Substitutions in a nanobody against a Clostridium sigma-70 region 4 protein

The target was an RNA polymerase sigma-70 region 4 domain-containing protein from Clostridium, possibly one domain of a longer chain.

Target sequence: MEQKDMRRLTKEKLSNIKVMSAKLNQYKRNLEAAHKLDQDQDHIKELELKILEYETELINIKNALESLEDREKEVIILTLVQKLSLASVINKANISSATVYRIKNKAIDAIGEILYEN

The site was almost entirely helical, with exposed leucines and isoleucines set among charged and polar side chains. The binder was a nanobody (VHH), and residues are numbered sequentially along each chain, without an antibody scheme.

Starting nanobody: DVQLVESGGGLVQPGGSLRLSCAASGFRFRYFSLGWFRQAPGKEREFIGAILGSGRGTFYAVSVKGRFTISRDNSKNTLYLQMNSLRPEDTAVYYCAAGYLFGSGFAEGFQYWGQGTLVTVSS

Structure prediction before any mutation:
């Protein structure tokens, strides 16, 4: 995988954490309901597959984030997960805009190596 | 009652291999999704991998992908973890778990847990 593609995919995954978490919670509610209603086994198996897929992806992202230095993790969470404006990130983290971009890019590359390099 | 008992832990040299087994007893083994987790001293419990009740879907943490293989034998009610290319950082107590996959967190989707088996990777 090319470095540019790895960086883009990593940024996309980090930006989608909240959406993935919401879909996972909905799949879990649907699975619980399917069990209570004794629904079709093929449907239950499809839900279980989606749940394991999303759970595994989210835990791999979480573990990659936990490997970062505290400031790097903070910047990624503020910029890509919470999607705060640059001005808000500068103010909240008490760092310059140049430092935000440097830390963000370094963190994205580190996470991408963990997620995509075997 | 669902009971899970891990076995096969022990001391192994770096680069070595070890196979863990998890014997399950109780109703509905073939319907549970099954997982392996581990906990090193002073660390949080870590997801290793999971397998669907049908055996058709397997999922792995990136830290073990390509080195560890999960399988199940529904006729023997047994879950397996084949661990290859072991490293000192794989040293942990390994737990098998079973569940229906609903709950607020990943580990919470597994309602039944074994007592664990110790794996030590050291020269």

In the starting model, Ala50, Leu52 and Phe59 of the binder's CDR2 loop and Leu101 and Phe106 of its CDR3 loop gathered around target Leu52. Other CDR3 residues reached target Lys28, Leu31, Glu32 and His35, while the framework met target Thr56, Ile59 and Asn60. All complexes described here were modelled, and every outcome is a prediction drawn from them, with nothing measured.

1. Changing tyrosine 31 to histidine in CDR1 increased predicted affinity. The tyrosine had only grazed target Glu48, and the histidine made no lasting contact with the target, so the contacts did not explain the gain. This mutant became the parent sequence, the best design so far and the basis for comparison.

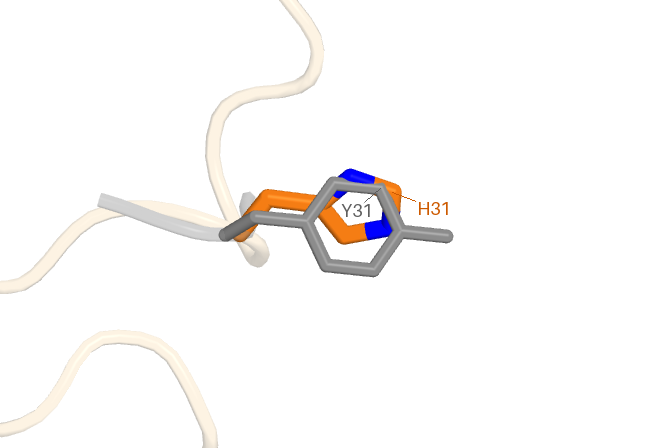
Tyrosine 31 to histidine, with the old side chain gray and the new one orange; target residues, blue in close-ups, are too distant to appear here. Dashes in these pictures mark polar contacts in a single prediction; a bond that most other predictions lack is treated as absent in the text.

2. The substitution of phenylalanine 106 to glycine in CDR3 was predicted to be strongly deleterious. The ring had rested against target Leu52, Glu55 and Ile59, and without it the nanobody could not be placed reliably. Glycine probably left this largely nonpolar patch uncovered and made the loop more flexible. The parent sequence was kept.

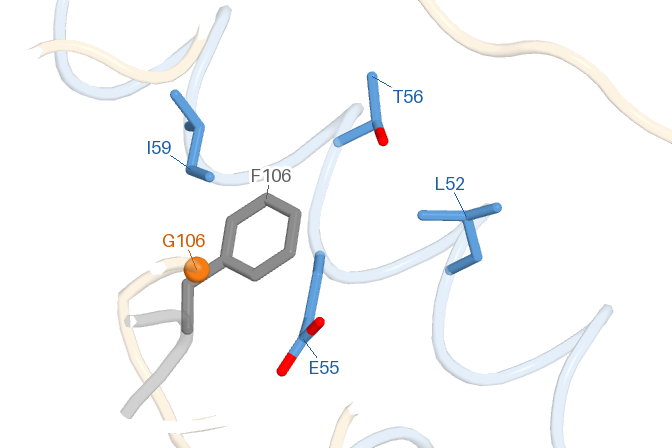
Phenylalanine 106 to glycine, with target Leu52, Glu55, Thr56 and Ile59.

3. A mutant taking phenylalanine 106 to glutamine ranked far lower than the parent sequence and was dropped. Its position on the target was uncertain. Glutamine has much of the reach that glycine lacks, but its polar amide was presumably a poor replacement for a flat hydrophobic ring against target Leu52 and Ile59.

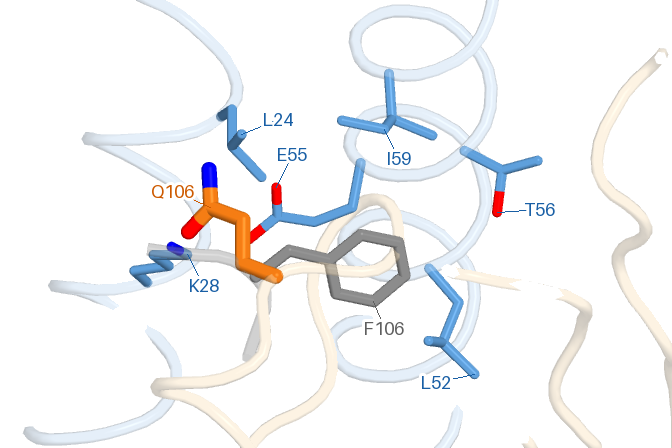
Phenylalanine 106 to glutamine, overlaid on the parent's pose, with target residues including Leu52, Glu55 and Ile59.

4. For glycine 105 to valine in CDR3, the predicted effect was strongly negative. In the parent sequence, the glycine lightly brushed target Lys28 and Glu55, whereas the mutant gave no dependable complex. A branched side chain may have crowded this close approach or disfavored a backbone turn that glycine makes easily. Glycine stayed.

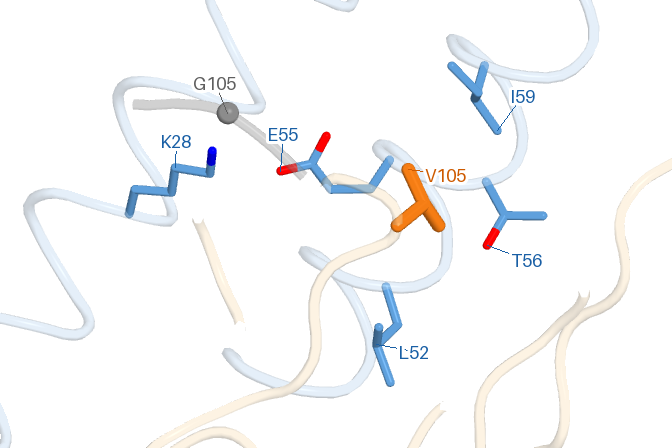
Glycine 105 to valine, superimposed on the parent's pose, with target residues including Lys28, Leu52 and Glu55.

5. With glycine 105 changed to tryptophan, the nanobody was predicted to bind far worse, and the parent sequence stood. No well-defined interface emerged in which the large ring built on glycine's faint contacts with target Lys28 and Glu55. Together with valine, this suggested that the position needed glycine's small size or backbone freedom.

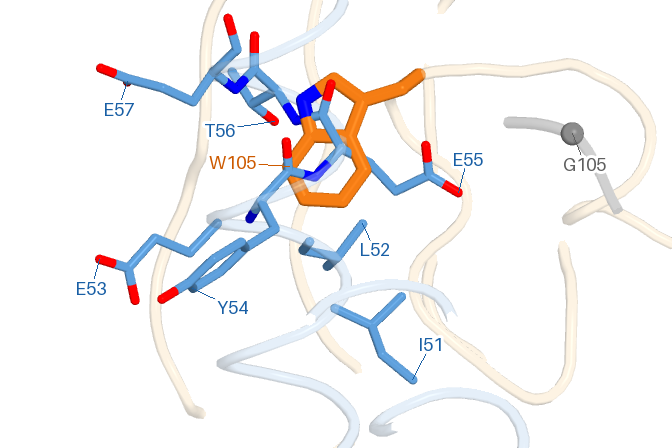
Glycine 105 to tryptophan, placed on the parent's pose beside target Ile51 through Glu57.

6. Predicted affinity decreased sharply on changing leucine 101 to phenylalanine in CDR3. Leucine had nestled against target Glu48, Ile51 and Leu52, but the mutant's binding mode was unresolved. Both side chains are hydrophobic, so shape was the likelier problem: a rigid ring may not fit where a branched aliphatic group does. Leucine was retained.

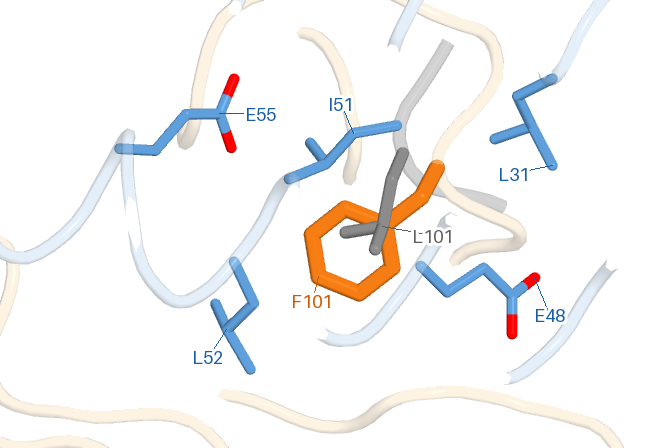
Leucine 101 to phenylalanine, with target Leu31, Glu48, Ile51, Leu52 and Glu55.

7. In the binder's CDR2, leucine 52 to tyrosine had a large negative predicted effect and was not adopted. The leucine had lain against target Glu48, Leu49 and Leu52, and no trustworthy arrangement was found with tyrosine. The longer, stiffer side chain could have held the loop away from the helix.

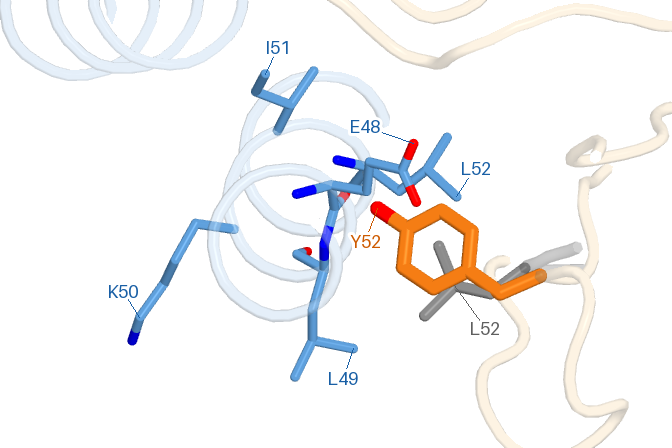
Binder leucine 52 to tyrosine, overlaid on the parent's pose, with target Glu48 through Leu52.

8. Changing phenylalanine 102 to aspartate in CDR3 was predicted to be highly deleterious. The ring had covered target Leu31, Glu32 and His35, while the mutant had no clear placement. Aspartate removed a broad contact surface and would have brought a negative charge near target Glu32, either of which could account for the loss. The mutant was set aside.

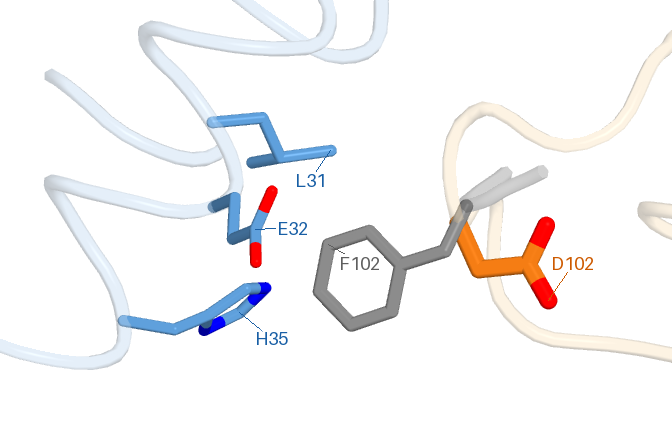
Phenylalanine 102 to aspartate, with target Leu31, Glu32 and His35.

9. The leucine 101 to serine mutant was predicted to bind much worse than the parent sequence and was discarded. Its modelled complex was too uncertain to assign contacts. Serine is short and polar, and it probably could not fill the space against target Ile51 and Leu52 or shield them from water as leucine had.

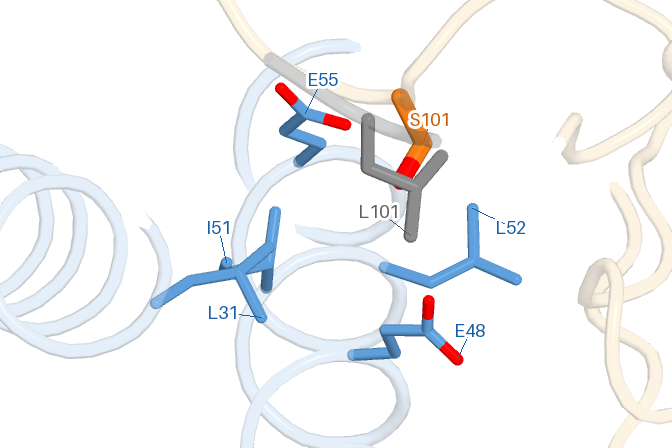
Leucine 101 to serine, with target Leu31, Glu48, Ile51, Leu52 and Glu55.

10. Substituting glycine 103 to glutamine in CDR3 greatly decreased predicted affinity. The glycine backbone had formed a hydrogen bond to target Lys28, and the mutant lacked a reliable orientation. Glutamine has the same backbone groups, so any loss of that bond was likely indirect, through crowding or an altered loop shape. The parent sequence was unchanged.

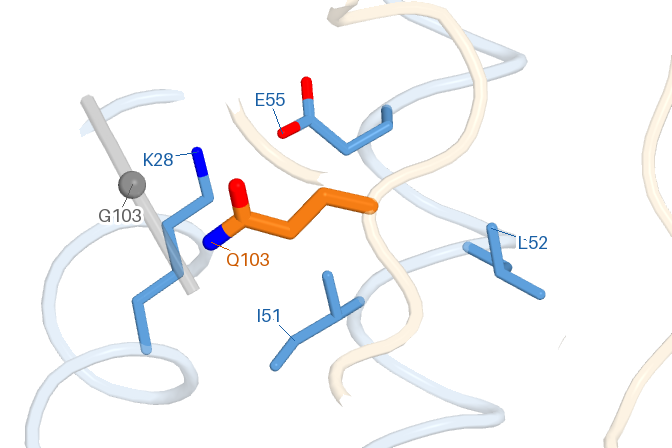
Glycine 103 to glutamine, superimposed on the parent's pose, with target Lys28, Ile51, Leu52 and Glu55.

11. With phenylalanine 59 changed to leucine in CDR2, the design ranked far lower, so phenylalanine remained. The ring had spanned target Leu49, Leu52, Glu53 and Thr56, about two turns of helix. The mutant could not be positioned with any certainty. Leucine preserved the hydrophobic character but was perhaps too small to cover that stretch.

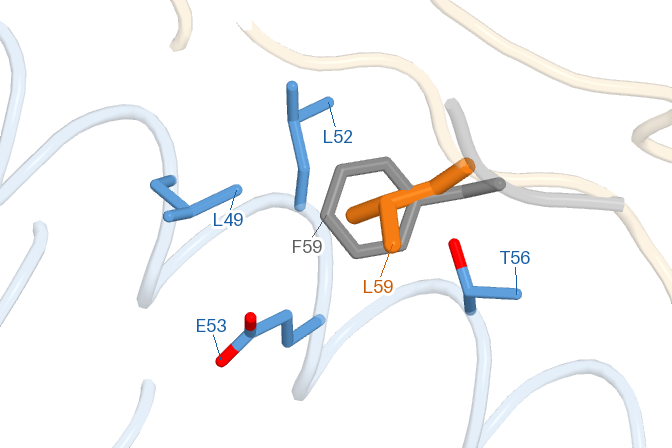
Phenylalanine 59 to leucine, with target Leu49, Leu52, Glu53 and Thr56.

12. Binder leucine 52 to phenylalanine was predicted to be severely deleterious and was not kept. Leucine's contacts with target Glu48, Leu49 and Leu52 gave way to an ill-defined complex. Because tyrosine had behaved the same way, the bulk and shape of the aromatic ring seemed a better explanation than tyrosine's hydroxyl.

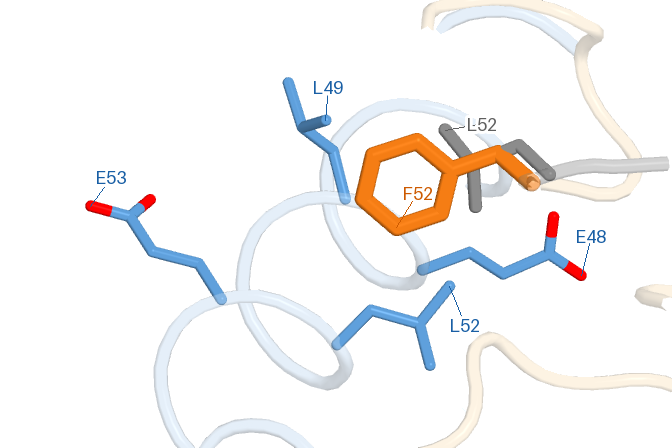
Binder leucine 52 to phenylalanine, placed on the parent's pose, with target Glu48, Leu49, Leu52 and Glu53.

13. For alanine 107 to leucine in CDR3, the predicted effect was positive. Neither residue touched the target consistently, leaving the gain unexplained by direct contacts. The larger side chain might have supported the loop next to binder Phe106, though this was only a conjecture. Leu107 joined His31 in the parent sequence.

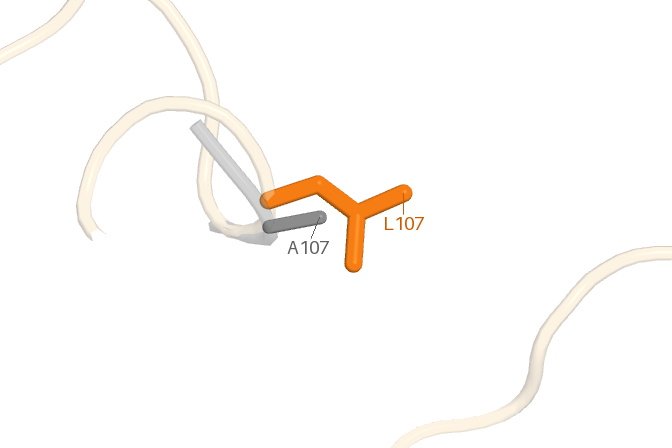
Alanine 107 to leucine, with no target residue near enough to be drawn.

14. Changing leucine 101 to arginine produced a steep decrease in predicted affinity, and leucine stayed. Although the leucine had contacted target Glu48, a possible partner for a positive charge, the mutant yielded no credible binding geometry. A long, charged side chain was probably ill suited to the adjoining target Ile51 and Leu52.

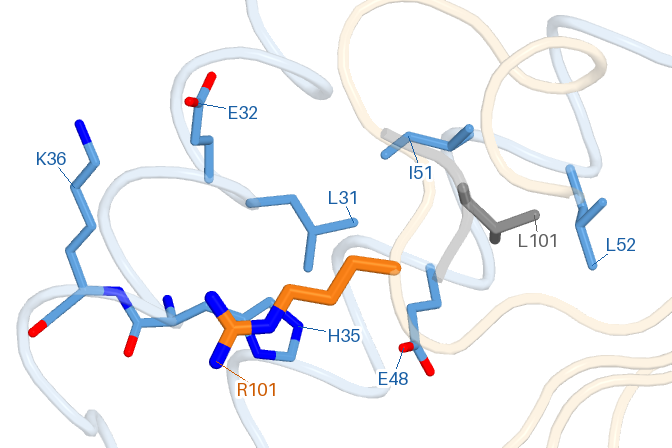
Leucine 101 to arginine, overlaid on the parent's pose, with target residues including His35, Glu48, Ile51 and Leu52.

15. The leucine 101 to tyrosine mutant ranked much lower than the parent sequence and went no further. Its placement was doubtful, with no evidence that a hydrogen bond to target Glu48 could make up for leucine's fit against target Ile51 and Leu52. As with phenylalanine, the ring appeared to be a poor match for the space.

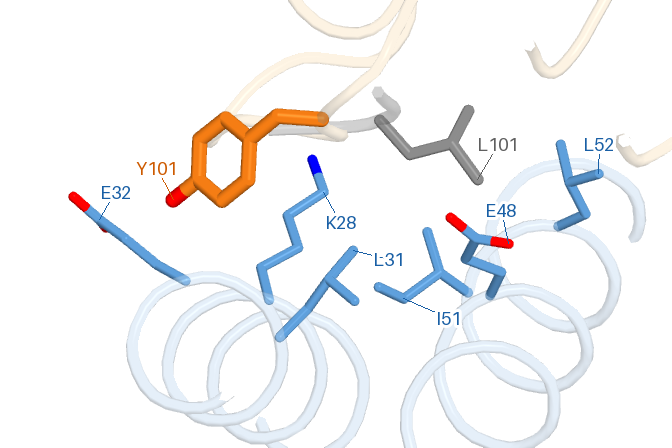
Leucine 101 to tyrosine, superimposed on the parent's pose, with target residues including Leu31, Glu48, Ile51 and Leu52.

16. With phenylalanine 102 changed to tyrosine, the nanobody was predicted to bind better. Tyrosine preserved the contacts with target Leu31, Glu32 and His35 and also leaned against target Lys28. Unlike aspartate, it kept the ring, and its hydroxyl may have suited these partly charged surroundings, although no hydrogen bond was identified. Tyr102 was carried into the parent sequence alongside His31 and Leu107.

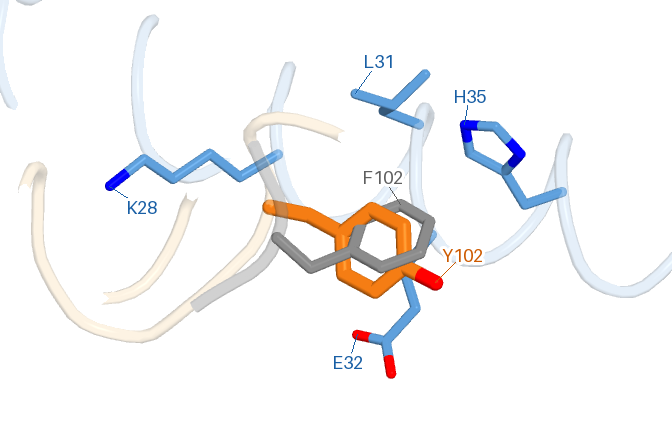
Phenylalanine 102 to tyrosine, with target Lys28, Leu31, Glu32 and His35.

17. Leucine 101 to asparagine had a strongly negative predicted effect and was rejected. In the updated parent sequence, leucine sat against target Glu48 and Leu52, whereas the mutant's interface could not be established. Asparagine resembles leucine in outline but is polar, which suggested that the position needed hydrophobic character as well as a suitable shape.

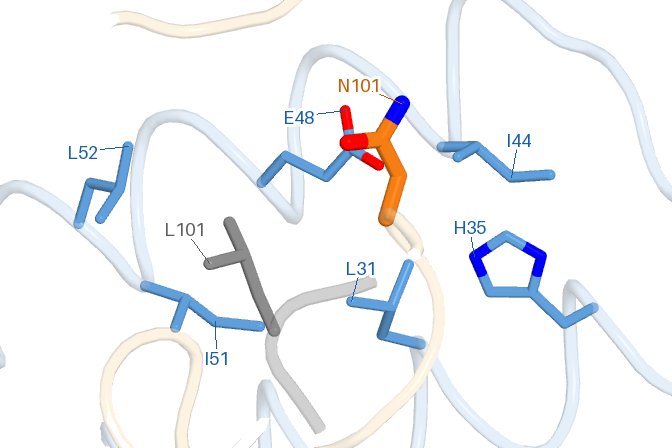
Leucine 101 to asparagine, placed on the parent's pose, with target residues including Leu31, Glu48, Ile51 and Leu52.

18. Leucine 101 to arginine, repeated with Tyr102 present, was again predicted to be highly deleterious. This time the model showed a salt bridge to target Glu55 in place of leucine's contacts with target Glu48 and Leu52. Pairing charges costs them some hydration, and the new bridge apparently did not repay the lost packing. The parent sequence was retained.

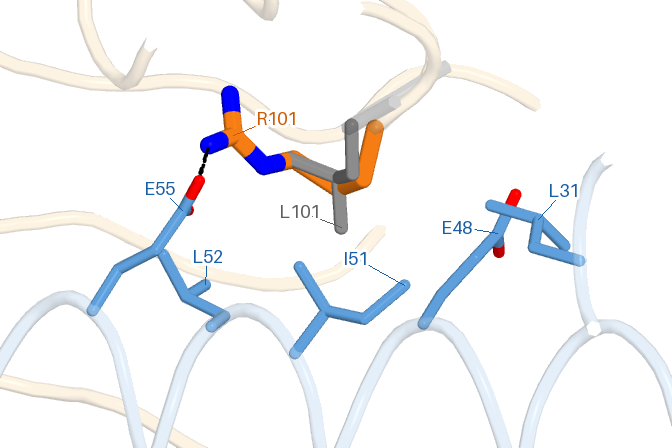
Leucine 101 to arginine, with target Leu31, Glu48, Ile51, Leu52 and Glu55.

The best design overall was mutant 16, which combined tyrosine 31 to histidine, alanine 107 to leucine and phenylalanine 102 to tyrosine. It ranked far higher than the starting nanobody, and its interface was predicted with moderate confidence.

Final nanobody: DVQLVESGGGLVQPGGSLRLSCAASGFRFRHFSLGWFRQAPGKEREFIGAILGSGRGTFYAVSVKGRFTISRDNSKNTLYLQMNSLRPEDTAVYYCAAGYLYGSGFLEGFQYWGQGTLVTVSS

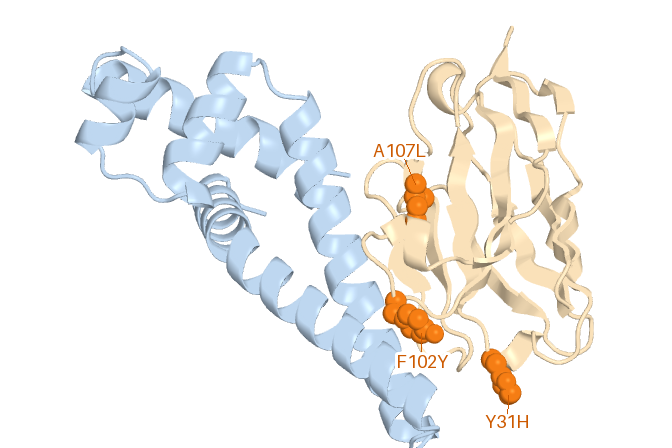
The whole final complex, with the target pale blue, the binder pale orange and the side chains that differ from the start as orange spheres.

The predictions favored a binder that surrounded target Leu52 with closely fitted hydrophobic side chains: leucines at binder positions 52 and 101, and phenylalanines at 59 and 106. Against target Lys28, Leu31, Glu32 and His35, they favored an aromatic residue at binder position 102, preferably tyrosine. Glycine was preferred at binder position 103, whose backbone bonded to target Lys28, and at nearby 105. Binder His31 and Leu107 were predicted to be beneficial without any persistent target contact.

The remaining interface positions were never varied, so their preferences stayed open. Binder Phe47 met target Thr56 and Ile59, binder Ala50 met target Leu52, and binder Tyr100 met target His35. The backbones of binder Tyr60 and Val62 formed hydrogen bonds to target Asn60.

On the binder, the predictions argued against aromatic rings at 52 and 101, polar or charged residues at 101, aspartate at 102, smaller side chains at 59 and 106, and added bulk at 103 and 105. Despite the site's many glutamates, they favored well-fitted nonpolar contact at its center, even over a salt bridge from position 101.